# Substitutions in a minibinder against a LysR family regulator

The target was a DNA-binding transcriptional LysR family regulator from Pseudomonadota.

Target sequence: MAQDMVAVRISPDMRMAIVGSHGYFHDHPPPATPHDLANHNCINLRYTATSGWAVWEFEKAGRSLNVRVEGQLLVNSNALARLGALECLGLAYLPADYVEPFVASGELVSVLRDWCDPFPGYYLYFPSRRQPSAAFTLVVDALRYRG

Starting minibinder: MEEEFEEFSIINLAFEKFLEALDLDNLGDGLVIDDETLEALANEAIEDAKEFYEKNEEEIKKAKGVRGFNLEMFLEIMKKIIEKVKEVLKKLLQ

Computed backbone of the complex, before any changes:
């Protein structure tokens, strides 16, 4: 018997995006496949001194592909990675919703979209309760994602 | 994404101390959380989540459900959860 756990969905499904500016793509033709990233300046995220180089993970119709990208520019935050892409310094690999305003405005161009299938978002797991408190119920209701 | 690697299990572990400290099942049985205590718990939870991520970075990276996942995204998720909890509890305790 599986444990009595309740999964509470707290976010929508997630997607990653590969983005660059028009200025960057003027001199660097857009990649057609993830393998083409070897010919691009890829902005790498490194949060600690012990962090290794990023592996960009792709999925298309159930087929997975992982690419170890080259560190032409190394940054330590999502904000700096996005700024680097905006400043024509290379490609960034970021959550789609984090770059959406800039893609919508045309400041960033999303590429390899067919390799960026959605994946499950975030859930919190709680033990099942026969009579949950009002506080517990209200907190769970506030956290629950309702699409 | 593979079902055996779960972002939510990682989030639950990082969030565990915050939820325990709130004691949601017993709130209102003579237990009161004022705004200053709630803010202190929230700030501690953020620091604990950062420490949890740093201590478990290799396991977190192995989880296939954390595609593009990094410390900043992890902390943003925790902050959102904490803010929602704070909003509910402040209304409930008025």
């Amino acid at each position: 018997m599986a444990q009595d756990m309740v999964a509470v969905r707290i976010s929508p499904d997630m997607r990653m995006a590969i983005v660059g500016s028009h200025g960057y793509f003027h001199d660097h033709p857009p990649p057609a496949t993830p393998h083409d990233l070897a010919n691009h300046n890829c902005i790498n995220l490194r949060y600690t001194a012990t962090s290794g180089w990023a592996v960009w993970e792709f999925e298309k119709a159930g087929r997975s592909l992982n690419v170890r990208v080259e560190g032409q520019l190394l940054v330590n935050s999502n904000a700096l990675a996005r700024l680097g892409a905006l400043e024509c310094l290379g490609l960034a690999y970021l959550p789609a919703d984090y770059v959406e305003p800039f893609v919508a405005s045309g400041e960033l161009v999303s590429v390899l979209r067919d390799w960026c299938d959605p994946f499950p978002g975030y859930y919190l797991y709680f033990p099942s309760r026969r009579q949950p408190s009002a506080a517990f119920t209200l907190v769970v209701d506030a956290l629950r994602y309702r699409g | 994404m593979e079902e055996e690697f779960e972002e939510f299990s990682i989030i639950n572990l990082a969030f565990e101390k915050f939820l325990e400290a709130l004691d949601l099942d017993n709130l209102g049985d003579g237990l009161v959380i004022d705004d200053e205590t709630l803010e202190a718990l929230a700030n501690e939870a953020i620091e604990d989540a950062k420490e949890f991520y740093e201590k478990n970075e290799e396991e977190i990276k192995k989880a296939k459900g954390v595609r593009g996942f990094n410390l900043e995204m992890f902390l943003e998720i925790m902050k959102k959860i904490i803010e929602k909890v704070k909003e509910v509890l402040k209304k409930l305790l008025q």

All structures and binding effects here are model predictions, and experiments might show otherwise.

1. The starting design was the first template for E57R + K61L + F69M. Its E57 hydrogen-bonded to the target's T48, K61 had no stable partner, and loop residue F69 lay against the target's Y122. Computed binding stayed about level, and the template was kept. M69 still met Y122 while R57 lost T48, suggesting that hydrogen bond was dispensable.

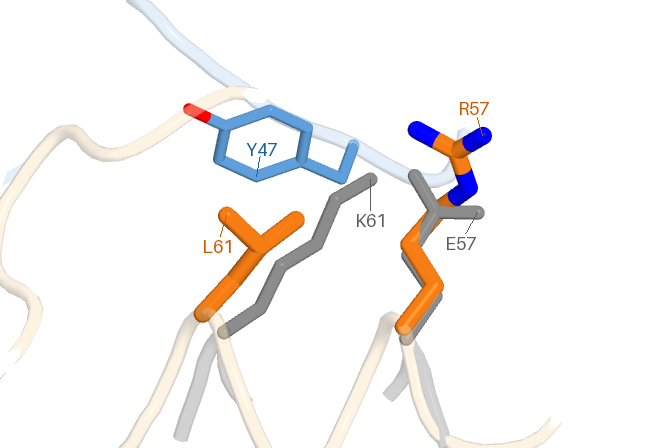
E57R and K61L near the target's Y47, with old side chains gray, new ones orange and target residues blue. Dashes in these pictures mark polar contacts in a single prediction; only those that persist from model to model count as bonds in the text.

2. F8W + L19W changed helix 1, where F8 touched the target's G121, Y122, Y123 and Y125, and L19 its F126. Predicted affinity hardly moved. W8 kept only Y125. W19 reached the target's F136 and V139 as the binder's L24 lost them, perhaps an even trade.

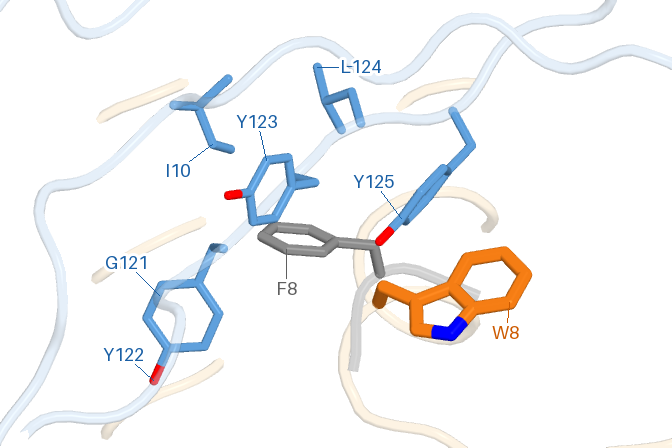
F8W beside the target's G121 to Y125.

3. In E6M + N12F + R67H, E6 had been free, N12 hydrogen-bonded to the target's Y125 backbone, and R67 salt-bridged to its E59. The mutant was predicted to bind far worse and could not be placed reliably. Phenylalanine cannot make that side-chain hydrogen bond, and histidine is usually uncharged, so either might be responsible.

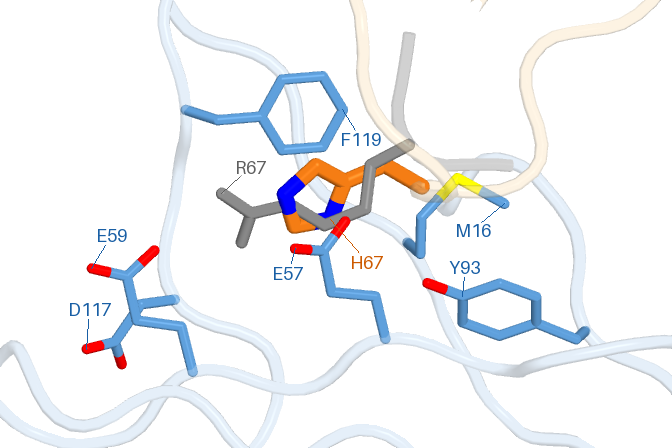
R67H near the target's M16, E57, E59 and F119.

4. I77M + I81M + L92I altered helix 3. I77 rested on the target's Y122, I81 on its I10, L124 and L143, and L92 on its A135. Computed binding went up, making this the template. M77 added the target's S11 and I92 its L138, although M81 lost L124. Flexible methionines may suit this largely hydrophobic surface, but no substitution was tested alone.

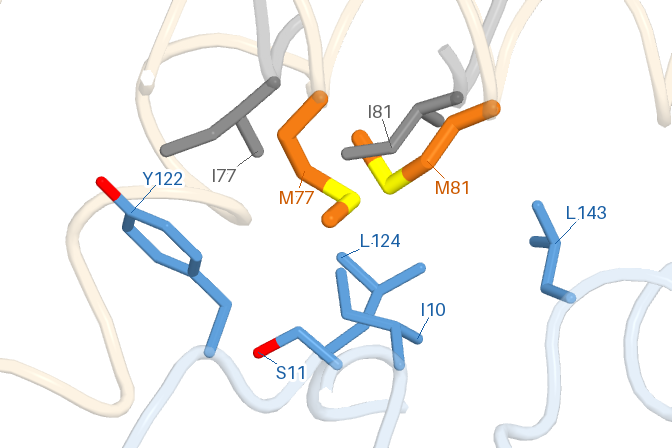
I77M and I81M with the target's I10, S11, Y122, L124 and L143.

5. E16Q + G28D replaced residues with no lasting target contact. The pair was expected to reduce affinity and was dropped. Q16 grazed the target's Y125 and F126, and D28 its S133 and A134. Elsewhere the binder's I11 left the target's I10 and V66 lost a backbone hydrogen bond, possibly outweighing these faint gains.

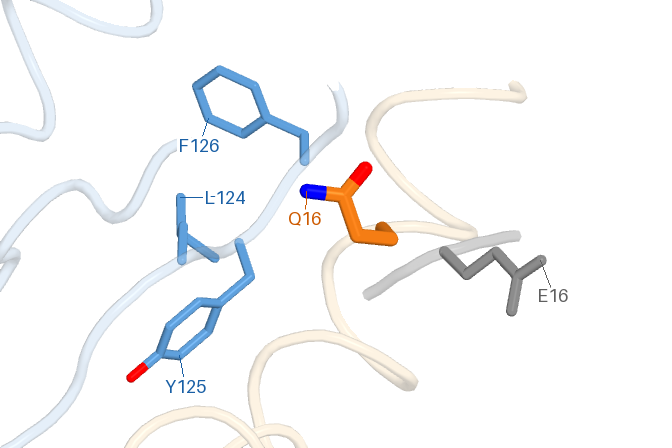
E16Q beside the target's L124, Y125 and F126.

6. L27S + V66I + F69L changed loop residues that touched the target's A135, its V55 and E57, and its Y47, respectively. Computed binding fell sharply. The binder shifted, S27 lost contact, and both I66 and L69 met the target's Y122. Losing a hydrophobic contact while reshaping the other loop may have unseated it.

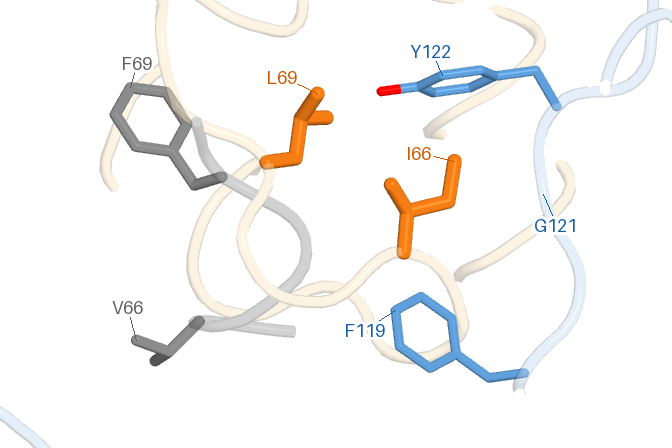
V66I and F69L near the target's F119, G121 and Y122.

7. Next came F8L + I11A + F69V. F8 brushed the target's Y125, I11 nestled against its I10, Y122 and L124, and F69 met its Y47. This mutant was predicted to bind worse. L8 found the target's Y123 and V69 skimmed Y122, but A11 reached nothing. Alanine was probably too short for that hydrophobic patch.

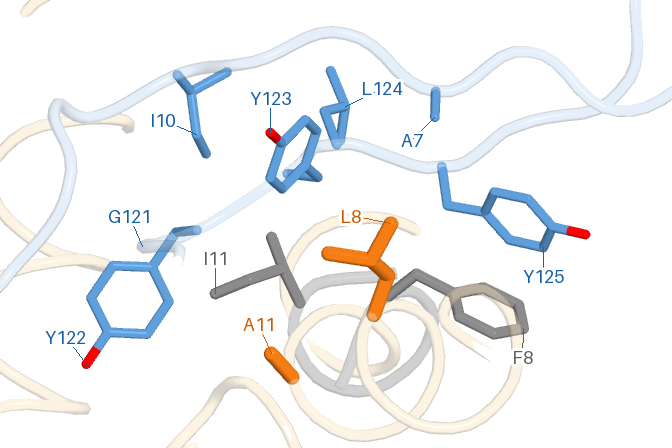
F8L and I11A with the target's I10 and G121 to Y125.

8. L24M + R67L + E72L involved L24, on the target's F136 and V139; R67, salt-bridged to its E57 and E59; and E72, hydrogen-bonded to its N78. Predicted affinity dropped steeply. The pose moved, and M24 kept its contacts while both leucines lost the polar bonds. Leucine against the target's acidic pair was a plausible cost.

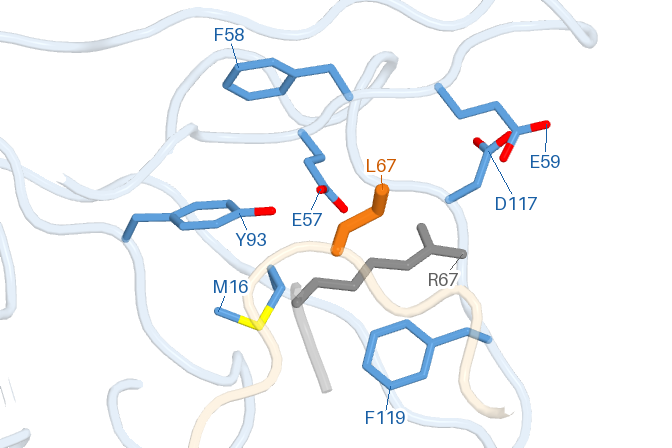
R67L near the target's E57, F58, E59 and F119.

9. G28D + K80W changed a loop glycine and a helix 3 lysine, neither steadily touching the target. Computed binding went down. W80 reached the target's L143 and D28 grazed its S133 and A134, but the binder's I11, E54 and V66 lost contacts. The bulky ring may have disturbed the fit.

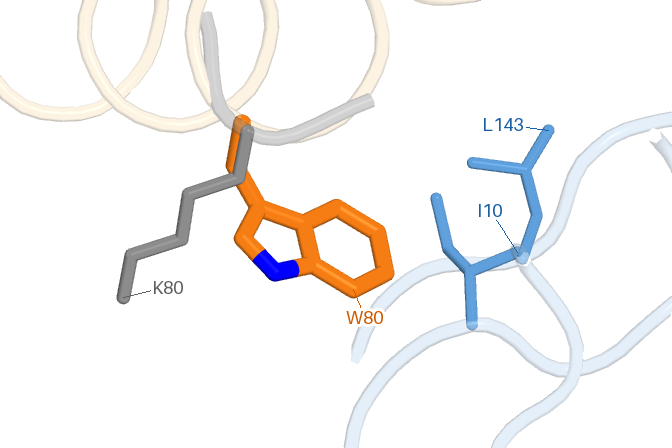
K80W with the target's I10 and L143.

10. Before L24S + I92T, L24 leaned on the target's F136 and V139, and I92 on its A135 and L138. The change was expected to reduce affinity greatly. S24 detached, T92 kept only L138, and the shifted binder lost the salt bridge from D25 to the target's R129. Small polar side chains likely covered this hydrophobic helix poorly.

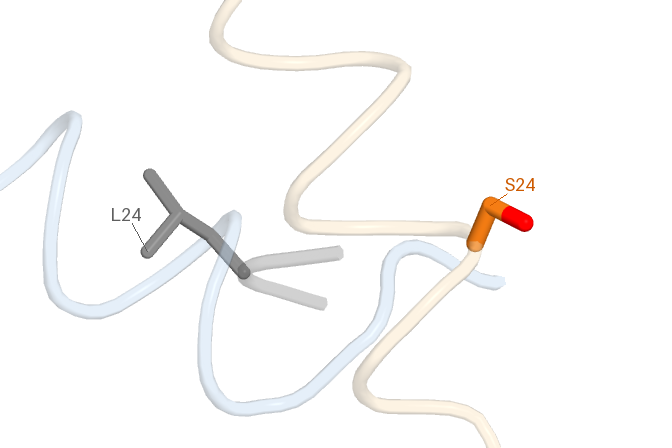
L24S, with no target residue close enough to draw.

11. N12F + R67V + G68I replaced the asparagine bonded to the target's Y125, the arginine paired with its E57 and E59, and a glycine without contacts. Predicted binding was far worse, with no dependable placement. As in mutant 3, positions 12 and 67 changed together, so their effects could not be separated. Isoleucine may also have strained the loop.

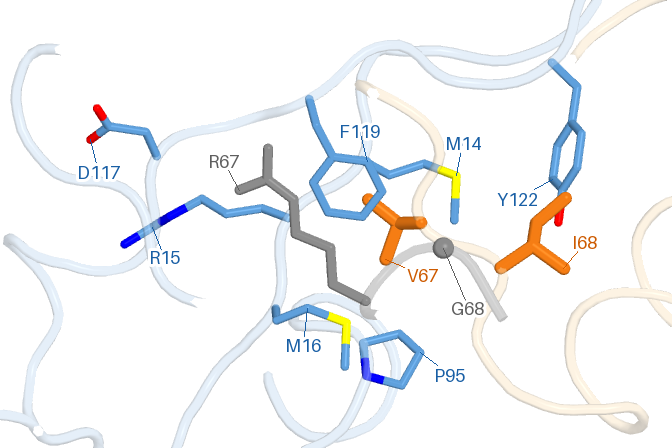
R67V and G68I, overlaid on the template's pose, near the target's M14, M16, F119 and Y122.

12. F15W + L19V returned to helix 1, where F15 had no steady partner and L19 only skimmed the target's L124 and F126. Computed binding declined. Yet W15 reached the target's L124, V139 and L143, and V19 its F136. The binder's I11 lost the target's I10, but the contacts did not clearly explain the result.

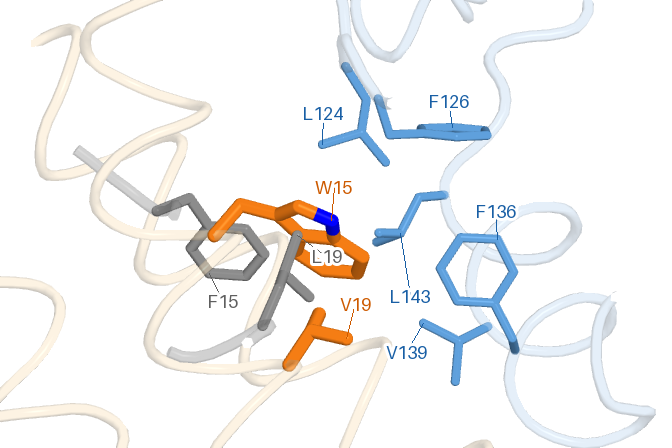
F15W and L19V among the target's L124, F126, F136, V139 and L143.

13. In F8N + N70D, F8 had lightly touched the target's Y125, while N70 hydrogen-bonded to its Y47 and N78. The mutant was predicted to bind better and became the template. The binder shifted, N8 settled against Y125, and D70 met the target's S77 and bonded to its N78 backbone. The binder's G68 also bonded to N78. A carboxylate accepts backbone hydrogen bonds well and may have anchored the loop, though N8 could share the credit.

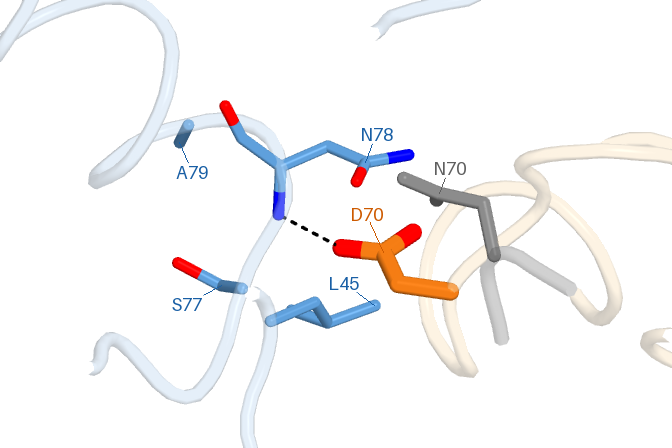
N70D with the target's L45, S77, N78 and A79.

14. E16Q + G28D + K80W revisited positions that still lacked steady contacts. Predicted affinity fell. Q16 and D28 bonded to the target's backbone at Y125 and A134, and W80 touched its L143. However, the binder's R67 lost its salt bridge to the target's E59, and L24 its bond to S133, perhaps a greater cost.

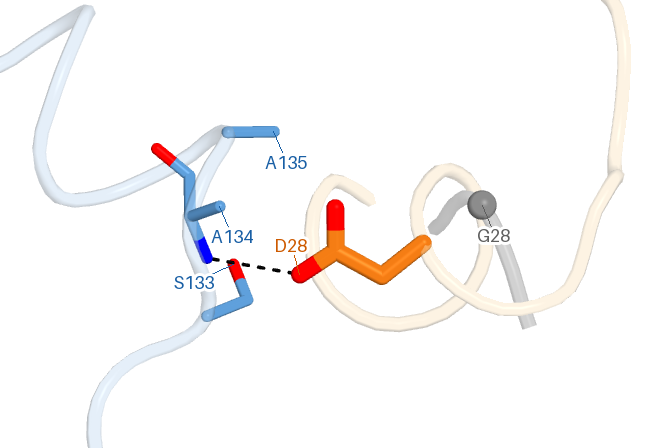
G28D beside the target's S133, A134 and A135.

15. With S9V + E16Q + M73Q, S9 had brushed the target's Y125, E16 was free, and M73 lay against its N78, P95 and Y98. Computed binding went down heavily. V9 made no contact, Q16 again bonded to Y125, and Q73 bonded to N78 but left P95. The binder's R67 again lost the target's E59. A polar amide may suit the proline and tyrosine surface less than methionine does.

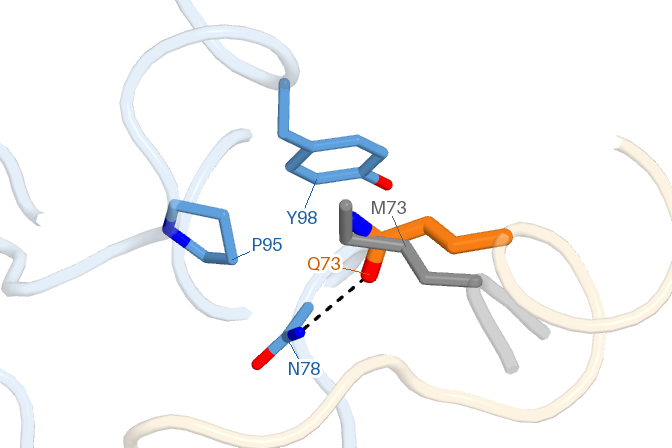
M73Q with the target's N78, P95 and Y98.

16. N12S + G28D changed the asparagine bonded to the target's Y125 backbone and the contact-free glycine. Predicted affinity was essentially unchanged, and the template stayed. S12 preserved that bond, and D28 bonded to the target's A134 backbone. Serine apparently sufficed, and G28D alone may not explain the earlier declines.

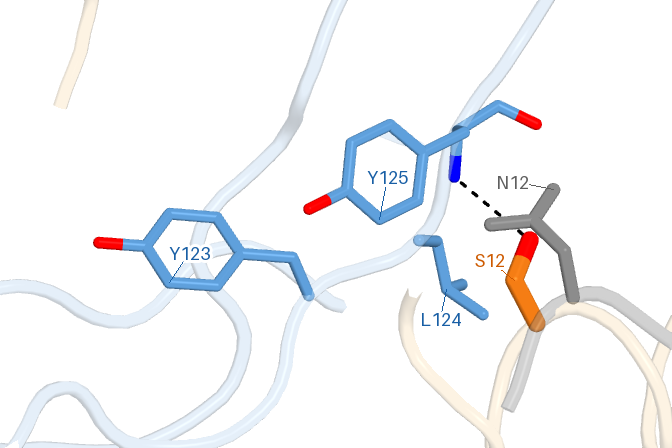
N12S beside the target's Y123, L124 and Y125.

The best design was mutant 13, carrying F8N + N70D + I77M + I81M + L92I, and it was predicted to bind far better than the start.

Final minibinder: MEEEFEENSIINLAFEKFLEALDLDNLGDGLVIDDETLEALANEAIEDAKEFYEKNEEEIKKAKGVRGFDLEMFLEMMKKMIEKVKEVLKKILQ

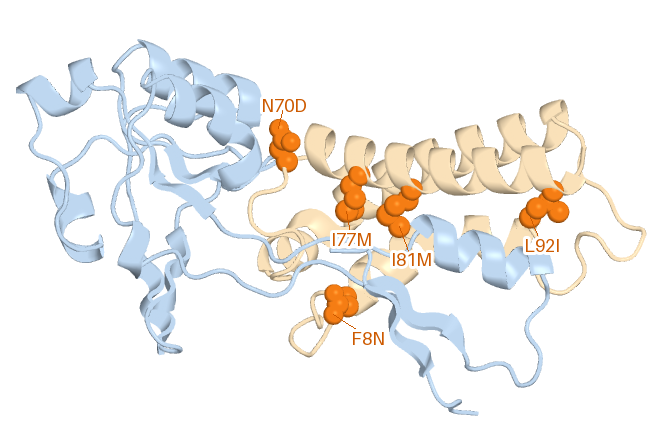
The final complex, with the target pale blue, the binder pale orange and the substituted side chains as orange spheres.

## What this target wants

The predictions favored hydrophobic coverage of the target's A135 to L143 helix, supplied by the binder's L24, L27, V85, V88, L89 and I92. The binder's I11, M77 and M81 covered the target's I10, Y122 and L124, while M73 sat on its P95 and Y98.

Around these patches, they favored specific polar partners: a small hydrogen-bonding residue at binder position 12 for the target's Y125 backbone, R67 for its E57 and E59, D25 for its R129, and D70, introduced alongside N8, for its N78 backbone.

Since substitutions always came in groups, the warnings are tentative. The predictions disfavored mutants that replaced R67, put phenylalanine at 12, shrank I11, or made positions 24, 27, 73 or 92 polar. Mutants with Q16, W15 or W80 also had lower computed binding despite their new contacts, so preserving established interactions appeared to matter more than adding others.